Minibinder variants against a bacterial polymer-forming cytoskeletal protein

The target is a polymer-forming cytoskeletal protein from Parabacteroides; the chain shown may be one domain of it.

Target sequence: MKQISNKRTIADVIYDGEQITLKGQVEIDSNTGQVKSVNGDVRLKDGVTFIGNFSMLGININDISYVKYRTDTSELVDEMVQAINNKTIEEA

Starting binder, a minibinder of 94 residues: SIEEFSIDELIDLAKKDLRHIARLLLRIFKKTKSPEELKALVVKIYNNVKSEYSKFFDKLVERGEDPEEVEKERKKLFRALEKLLNKLKKEIDQ

The predicted pose of the binder on its target:
């Protein structure tokens, strides 16, 4: 009998902030419900203007004219992760 | 208007970026990874921040800024980030 170990869930996410939107994927540990990783695109509030990428290891902004959004992006990624992790706590 | 960031502003942004992303990563992994593993991840973030912000200094030279002055300020960035990296490593050991 075969068993799958290390189960995990990949969810597509769109997470909106005041100035930017995150569109990507979140990897969730199936046993704990906690975020294991994130990755995706950073877009302006219009949801279509691509300005960079985010991951667990940082934020890549494509052009110096968009550098002003780096702090907003890092704060929004943290907020998204906390929201997911807190939902798991509430459901438990 | 379209304003460029000053070199000091870029350095400040880089420090904030390193601090914030490192603390996010620590929040996620503090209970599942050893101190040595956490330090390695923080070093990866540090290297990524250095690389990303170094590109903006390259852009300043492309736009006509004095290459010697830009290089001096790039080294100032690297020293500031290294100091913060060392502080973050100490926090992990505590």
């Amino acid at each position: 009998m075969k068993q799958i170990s290390n189960k995990r869930t990949i969810a597509d996410v769109i997470y909106d902030g005041e100035q930017i939107t995150l569109k990507g994927q979140v990897e969730i540990d199936s046993n704990t419900g906690q975020v294991k990783s994130v990755n995706g695109d950073v877009r302006l509030k219009d949801g279509v203007t691509f300005i960079g990428n985010f991951s667990m290891l940082g934020i890549n902004i494509n052009d110096i004219s968009y550098v002003k959004y780096r702090t907003d992006t890092s704060e929004l990624v943290d907020e998204m992760v906390q929201a997911i992790n807190n939902k798991t706590i509430e459901e438990a | 208007s379209i304003e460029e960031f000053s070199i000091d502003e870029l350095i400040d942004l880089a420090k904030k970026d390193l601090r914030h992303i490192a603390r996010l990563l620590l929040r996620i992994f503090k209970k599942t990874k050893s101190p040595e593993e956490l330090k390695a991840l923080v070093v990866k973030i540090y290297n990524n921040v250095k690389s990303e912000y170094s590109k903006f200094f390259d852009k300043l030279v492309e736009r006509g800024e004095d290459p010697e002055e830009v290089e001096k300020e790039r080294k100032k960035l690297f020293r500031a980030l290294e100091k913060l990296l060392n502080k973050l490593k100490k926090e992990i050991d505590q």

The structures here are computer models, and every statement about binding is a prediction drawn from them, not a laboratory measurement.

The first variant carried the mutation K55R, in the binder's helix 2. The starting design, which served as the first parent, had no reliably modelled placement on the target, so no contact could be assigned to K55. Computed binding was essentially unchanged, and the parent was kept. R55 could not be placed dependably either. Lysine and arginine are both long and positively charged, which probably explains why so little changed.

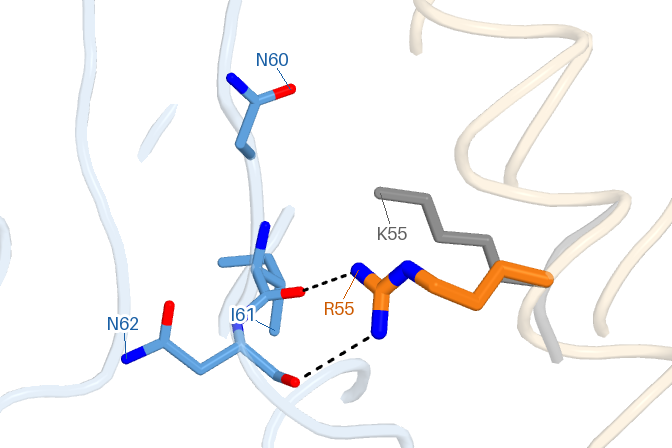
K55R in close-up, with the old lysine in gray, the new arginine in orange and target residues N60, I61 and N62 in blue. Only one of the repeated predictions is pictured each time, with dashes for its possible hydrogen bonds; the discussion ignores those that don't recur across predictions.

The next variant was D17Q, in the binder's helix 1. D17 had no trustworthy contacts in the parent, whose pose was still uncertain. The mutation was expected to hurt, and the parent stayed as it was. The pose remained uncertain with Q17, so contacts cannot explain the result. What can be said is that glutamine is polar but uncharged, so the variant gave up a negative charge at this position.

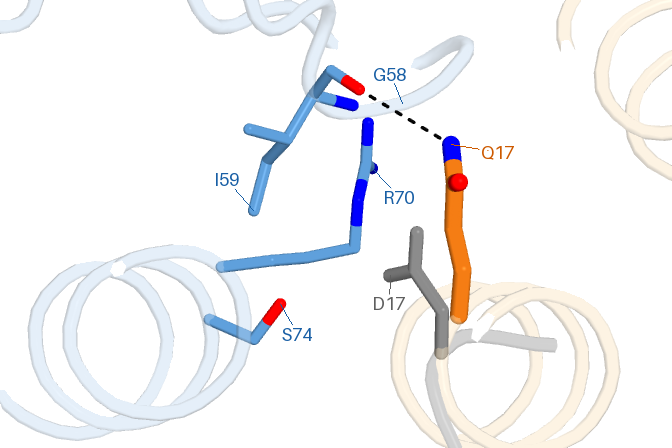
D17Q in close-up, with target residues G58, I59, R70 and S74.

L10P also fell in helix 1. Again, the parent's model gave no firm contacts for L10. The variant was predicted to bind worse and was not carried forward. P10 had no dependable placement on the target. The likely reason lies within the binder itself: proline fits poorly inside a helix, and a disturbed helix 1 would present all its side chains less well.

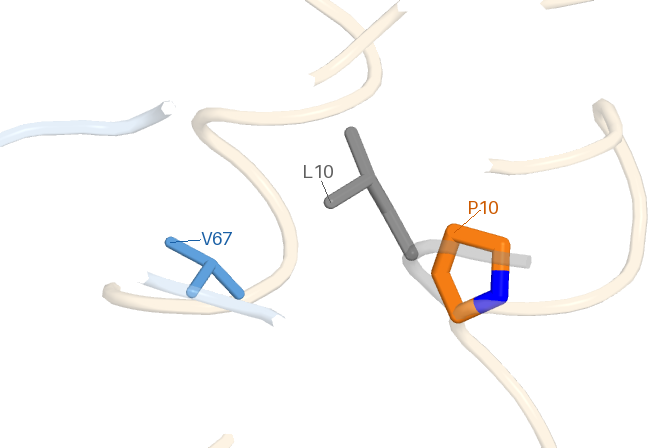
L10P in close-up, with target residue V67.

K55E returned to position 55 in helix 2, this time reversing the charge. K55 still had no assignable contact in the parent. Computed binding stayed about level, and the parent was retained. E55 made no lasting contact with the target in the model. If the side chain at 55 met little of the target in this parent, its charge would be expected to matter little.

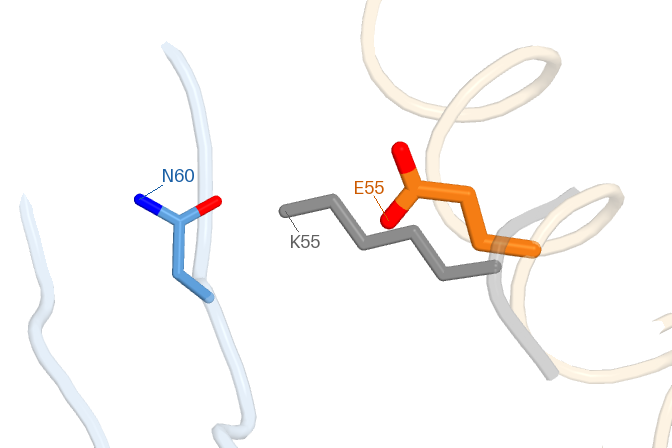
K55E in close-up, with target residue N60.

Y53K, also in helix 2, replaced an aromatic side chain with a charged one. Y53 had no reliable contacts in the parent. Computed binding went down, and Y53 was kept. K53 could not be placed with confidence, so the contacts offer no explanation. The loss of the aromatic ring, the added positive charge, or both may have been unwelcome.

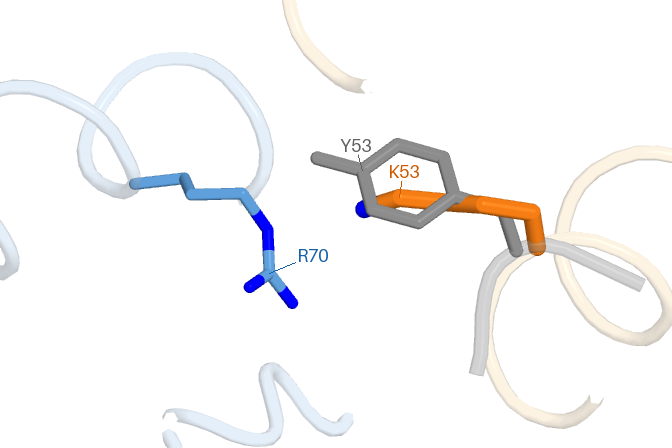
Y53K in close-up, with target residue R70.

L13M exchanged one hydrophobic side chain for another in helix 1. L13 had no dependable contacts in the parent. The mutation was expected to help, and the L13M variant became the new parent. M13 now lay against V67, on a target helix. Methionine's long, unbranched, nonpolar side chain probably suits that nonpolar neighbor, although leucine is hydrophobic too and the parent offered no clear pose for comparison.

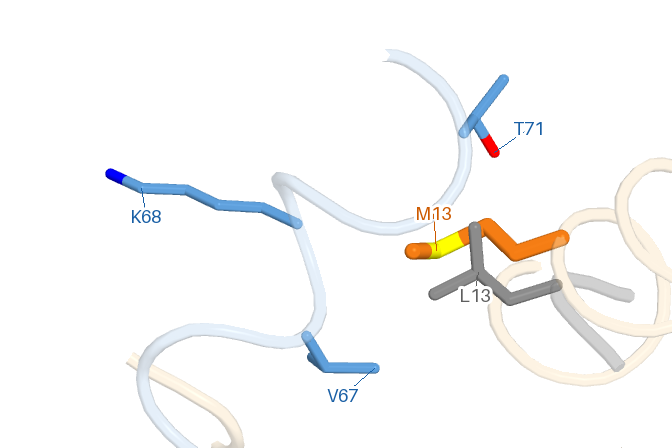
L13M in close-up, with target residues V67, K68 and T71.

K16R + L24V changed two positions in helix 1. In the parent, K16 had no stable contact with the target, while L24 packed against V77 and V81 on the target helix. The double variant was predicted to bind better, and both mutations were carried forward. R16 packed against T71 and formed a salt bridge with E75, while V24 contacted V77 and D78. Elsewhere, the backbone of M13 hydrogen-bonded to T71, D17 to S74 and H20 to D78, while I28 lost its contact with V81. The pairing of opposite charges between R16 and E75 may have contributed, but the two mutations came together and their effects cannot be separated.

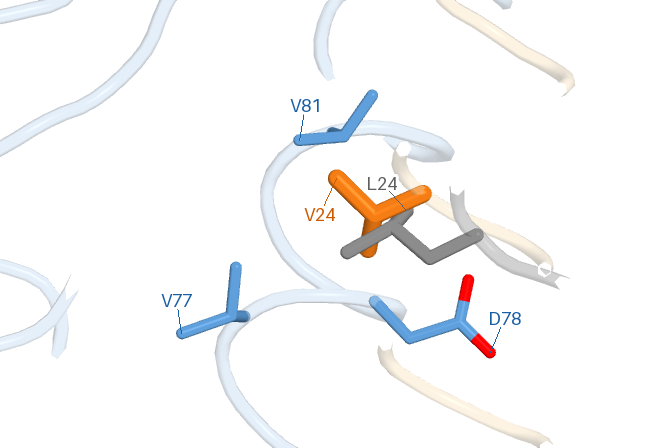
L24V in close-up, with target residues V77, D78 and V81.

F5K + I28L altered a loop residue near the binder's start and a residue in helix 1. F5 packed against the target's K68, and I28 filled a spot beside V35, K36 and M56. The pair was expected to hurt badly, and the parent was unchanged. Neither new side chain had a dependable placement. K5 would bring a positive charge toward the positive K68, a plausible source of trouble, but I28L was present as well and no variant tested either change alone.

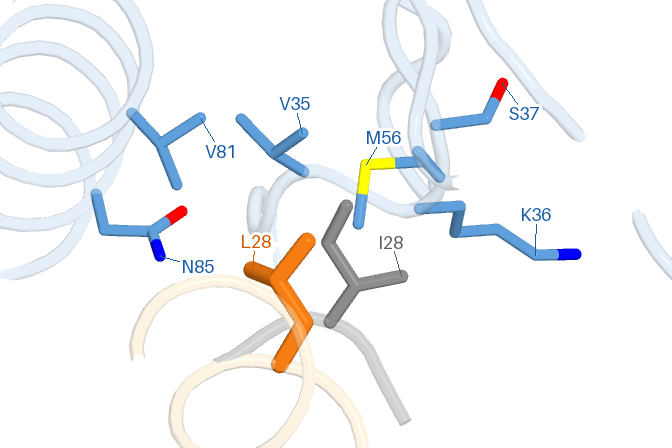
I28L in close-up, with target residues V35, K36, S37, M56, V81 and N85.

R16E + E52I changed one charged residue in each of the first two helices. R16 packed against T71 and paired with E75. E52 packed against R70, formed a salt bridge with it, and hydrogen-bonded to the backbone of I61, on a target strand. Computed binding fell sharply, and both original residues stayed. No reliable contacts remained for E16 or I52. The likely reason is charge: E16 would face the like-charged E75, and I52 cannot pair with R70. How much each mutation cost is unknown.

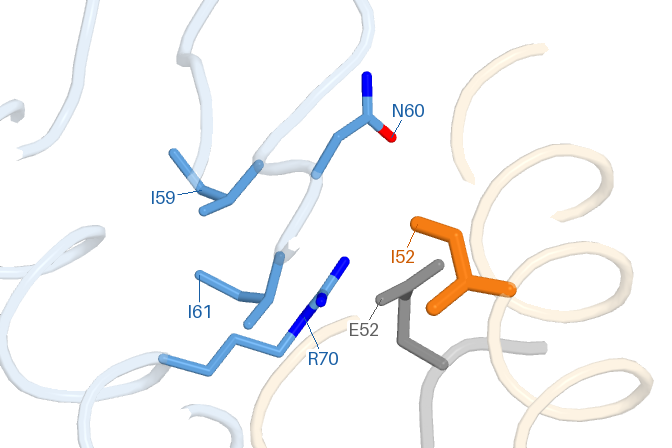
E52I in close-up, with target residues I59, N60, I61 and R70.

V49I made a small hydrophobic residue in helix 2 slightly larger. V49 made only marginal contact with R70 in the parent. Even so, the variant was predicted to bind far worse, and V49 was kept. I49 had no trustworthy pose. So slight a contact does not account for so large a drop; the extra bulk may have fitted poorly, but the model does not show where.

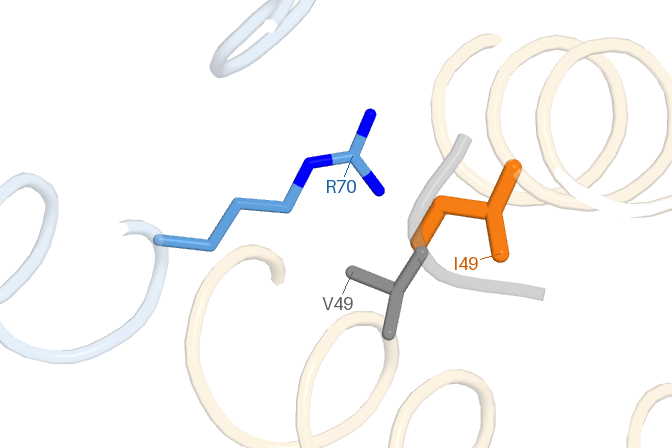
V49I in close-up, with target residue R70.

K55R was then made on the current parent, which carried M13, R16 and V24. Here K55 had a light contact with I64, in a target loop. The mutation was expected to hurt, and K55 stayed. R55 was not placed dependably. Since the charge was preserved, arginine's larger head group may have been the difficulty, though the faint original contact makes this a weak inference.

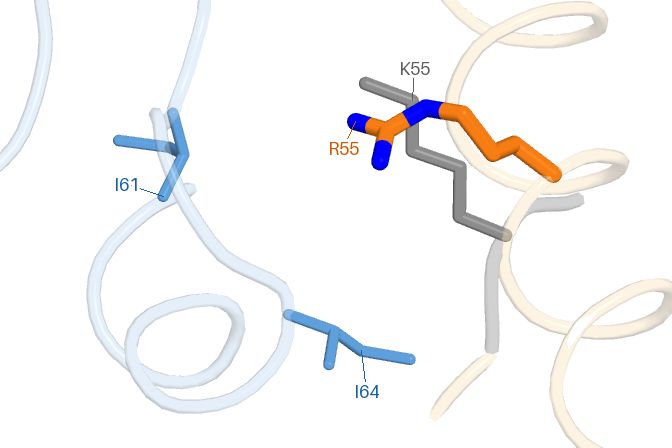
K55R on the later parent, with target residues I61 and I64.

H20Q lay in the middle of helix 1. H20 packed against S74, E75 and D78 and hydrogen-bonded to D78. Computed binding went down, so histidine was retained. Q20 had no reliable contacts. Glutamine can also form hydrogen bonds, so the loss more likely reflects the missing aromatic ring, which had been packed among three target residues.

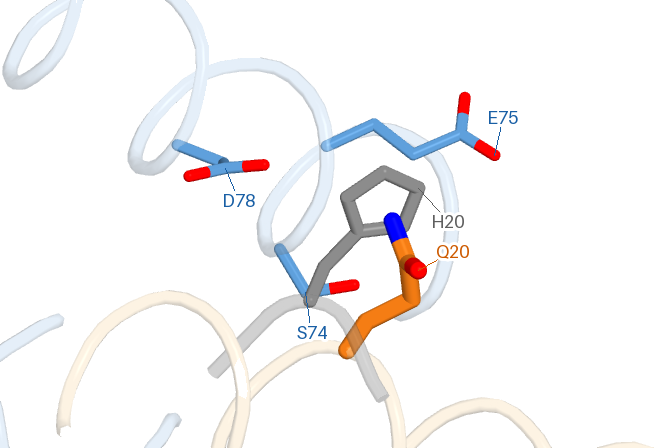
H20Q in close-up, with target residues S74, E75 and D78.

D17Q was also made on this parent, where the contacts of D17 were clear. D17 packed against R70, formed a salt bridge with it, and hydrogen-bonded to S74. The variant was predicted to bind far worse, and D17 remained. Q17 could not be placed with confidence. The likely reason is that glutamine, being neutral, cannot replace the salt bridge to the positively charged R70.

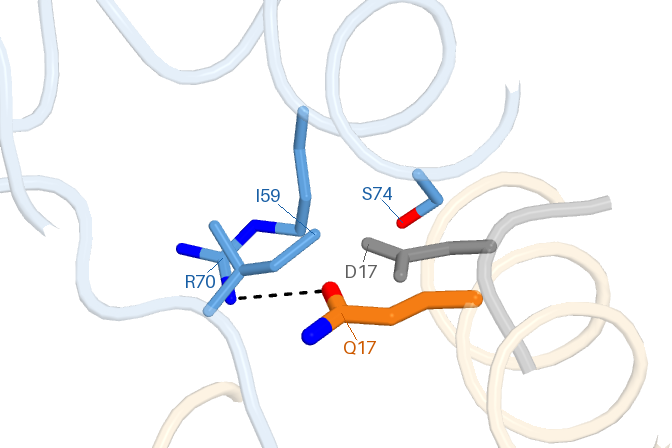
D17Q on the later parent, with target residues I59, R70 and S74.

I21Q put a polar side chain in place of a hydrophobic one in helix 1. I21 packed against I59, on a target strand, and S74, on the target helix. The mutation was expected to help greatly, and the I21Q variant became the parent. Q21 kept its contact with I59 but not the one with S74. Elsewhere, Y53 gained a hydrogen bond to T71, while E52 lost its salt bridge with R70. This mixed exchange does not explain so large a predicted gain, except to suggest that a polar side chain is tolerated beside I59.

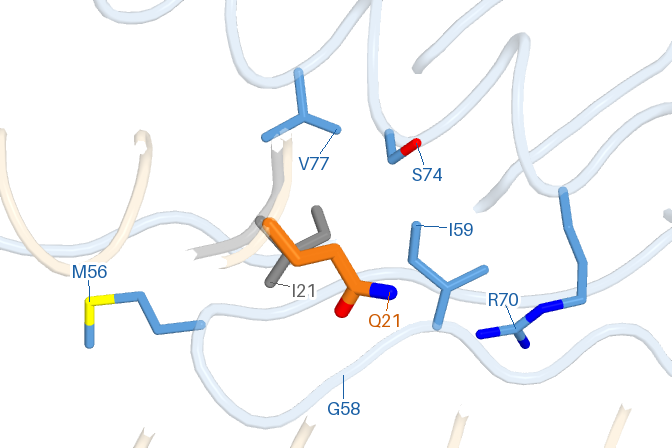
I21Q in close-up, with target residues M56, G58, I59, R70, S74 and V77.

Y53L replaced the aromatic residue in helix 2 with a smaller, wholly nonpolar one. Y53 packed against V67 and R70 and hydrogen-bonded to T71. Computed binding went up, and L53 was carried forward. L53 itself made only faint contact with V67 and R70. Nearby, however, N48 packed against G58 and hydrogen-bonded to the backbone of I59, and E52 packed against N60. The smaller side chain may have let these neighbors settle closer to the target strand.

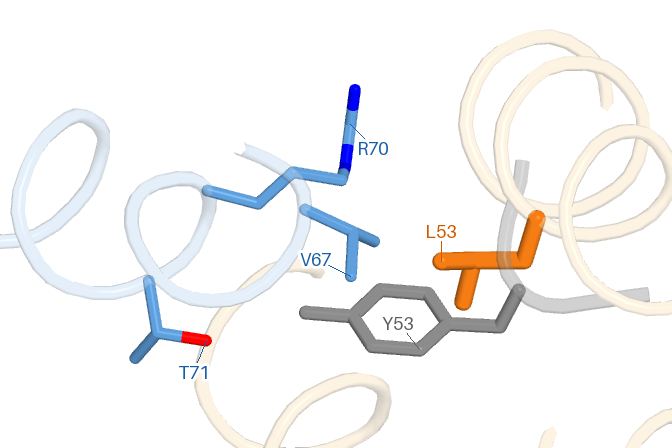
Y53L in close-up, with target residues V67, R70 and T71.

F56Y added a hydroxyl group to an aromatic residue in helix 2. F56 packed against I64 and V67. Predicted binding barely moved, and the parent kept F56. Y56 held the same two contacts, and a salt bridge appeared between the binder's E3 and the target's K68. Both residues offer an aromatic ring, which is probably what this nonpolar spot uses.

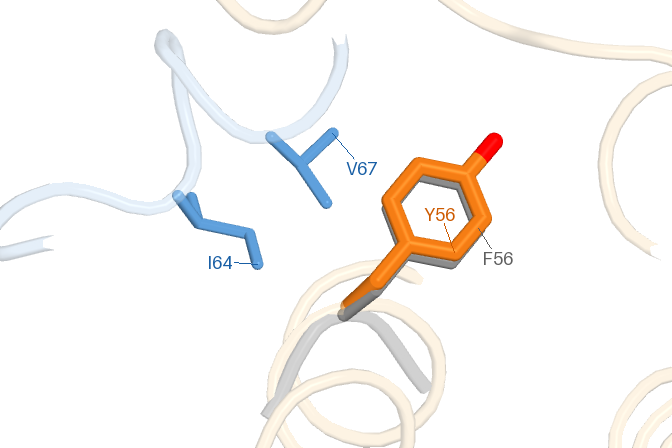
F56Y in close-up, with target residues I64 and V67.

M13K + R23K placed two lysines in helix 1. M13 packed against K68, and its backbone hydrogen-bonded to T71; R23 packed against D78 and formed a salt bridge with it. The pair was predicted to bind worse, and neither mutation was kept. K13 retained only the backbone bond, and K23 touched D78 without the salt bridge. R27 gained a hydrogen bond to Q82, but N48 lost G58, and E52 lost both N60 and the backbone of I61. Placing K13 near the like-charged K68 is a likely fault, though the share due to R23K is unknown.

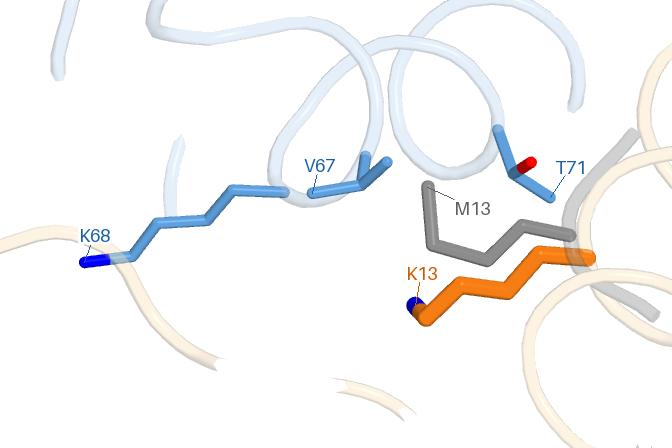
M13K in close-up, with target residues V67, K68 and T71.

L53Y + K55R restored tyrosine at 53 and put arginine at 55, both in helix 2. In the parent, L53 lightly touched V67 and R70, and K55 lightly touched I64. Computed binding dropped steeply, and the parent was unchanged. Locally the contacts looked fuller: Y53 packed against V67 and hydrogen-bonded to T71, and R55 packed against I64. But I45 lost L57, and N48 lost both G58 and the backbone of I59. Those losses are the likeliest reason, and the two mutations cannot be judged separately.

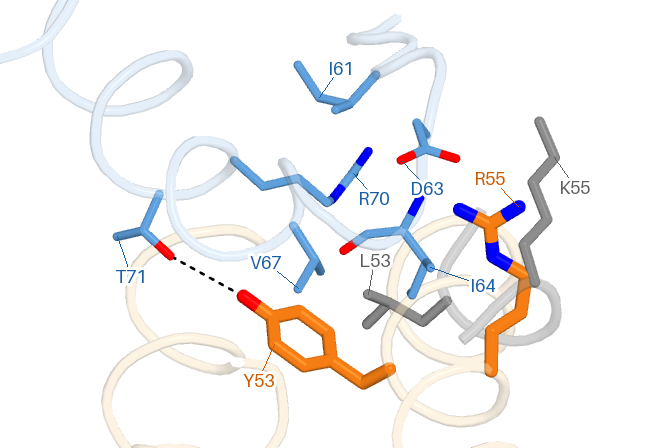
L53Y + K55R in close-up, with target residues I61, D63, I64, V67, R70 and T71.

The best design overall was therefore the Y53L variant. Relative to the starting binder it carries L13M, K16R, L24V, I21Q and Y53L, and it is predicted to bind far better.

Final binder: SIEEFSIDELIDMAKRDLRHQARVLLRIFKKTKSPEELKALVVKIYNNVKSELSKFFDKLVERGEDPEEVEKERKKLFRALEKLLNKLKKEIDQ

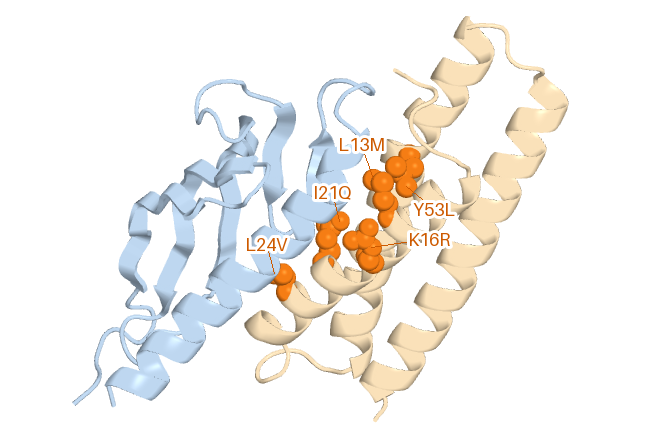
The whole final complex, with the target in pale blue, the binder in pale orange, and the side chains that differ from the start as orange spheres.

Taken together, the predictions favor a binder whose helix 1 matches the charges along the target helix. A negative residue at 17 suits R70 and S74; its replacement by glutamine was expected to hurt on both parents. Positive residues at 16 and 23 suit E75 and D78, and histidine at 20 fits among S74, E75 and D78. The evidence for 16 and 23 is less certain, because those positions changed only alongside others.

Nonpolar side chains are favored at the edges: methionine at 13, near V67 and K68, and an aromatic ring at 56, against I64 and V67. F5 and I28 also make hydrophobic contacts, but they were tested only as a pair. Valine at 24 is compatible with V77, though its own contribution is unproven. Position 21, beside I59, favors glutamine over isoleucine for reasons the contacts leave open.

In helix 2, N48 and E52 reach the target strand through polar contacts, and E52 also pairs with R70 in the final model. N48 was never changed, and E52 only together with R16, so their value is inferred mainly from those contacts. Leucine at 53 is favored over tyrosine, and lysine was unfavorable there in the starting design. V49 and K55 are best left alone.

What to avoid is a positive charge facing K68, a negative one facing E75, proline within helix 1, and extra bulk in helix 2 that gains a local contact at the expense of those made by I45 and N48.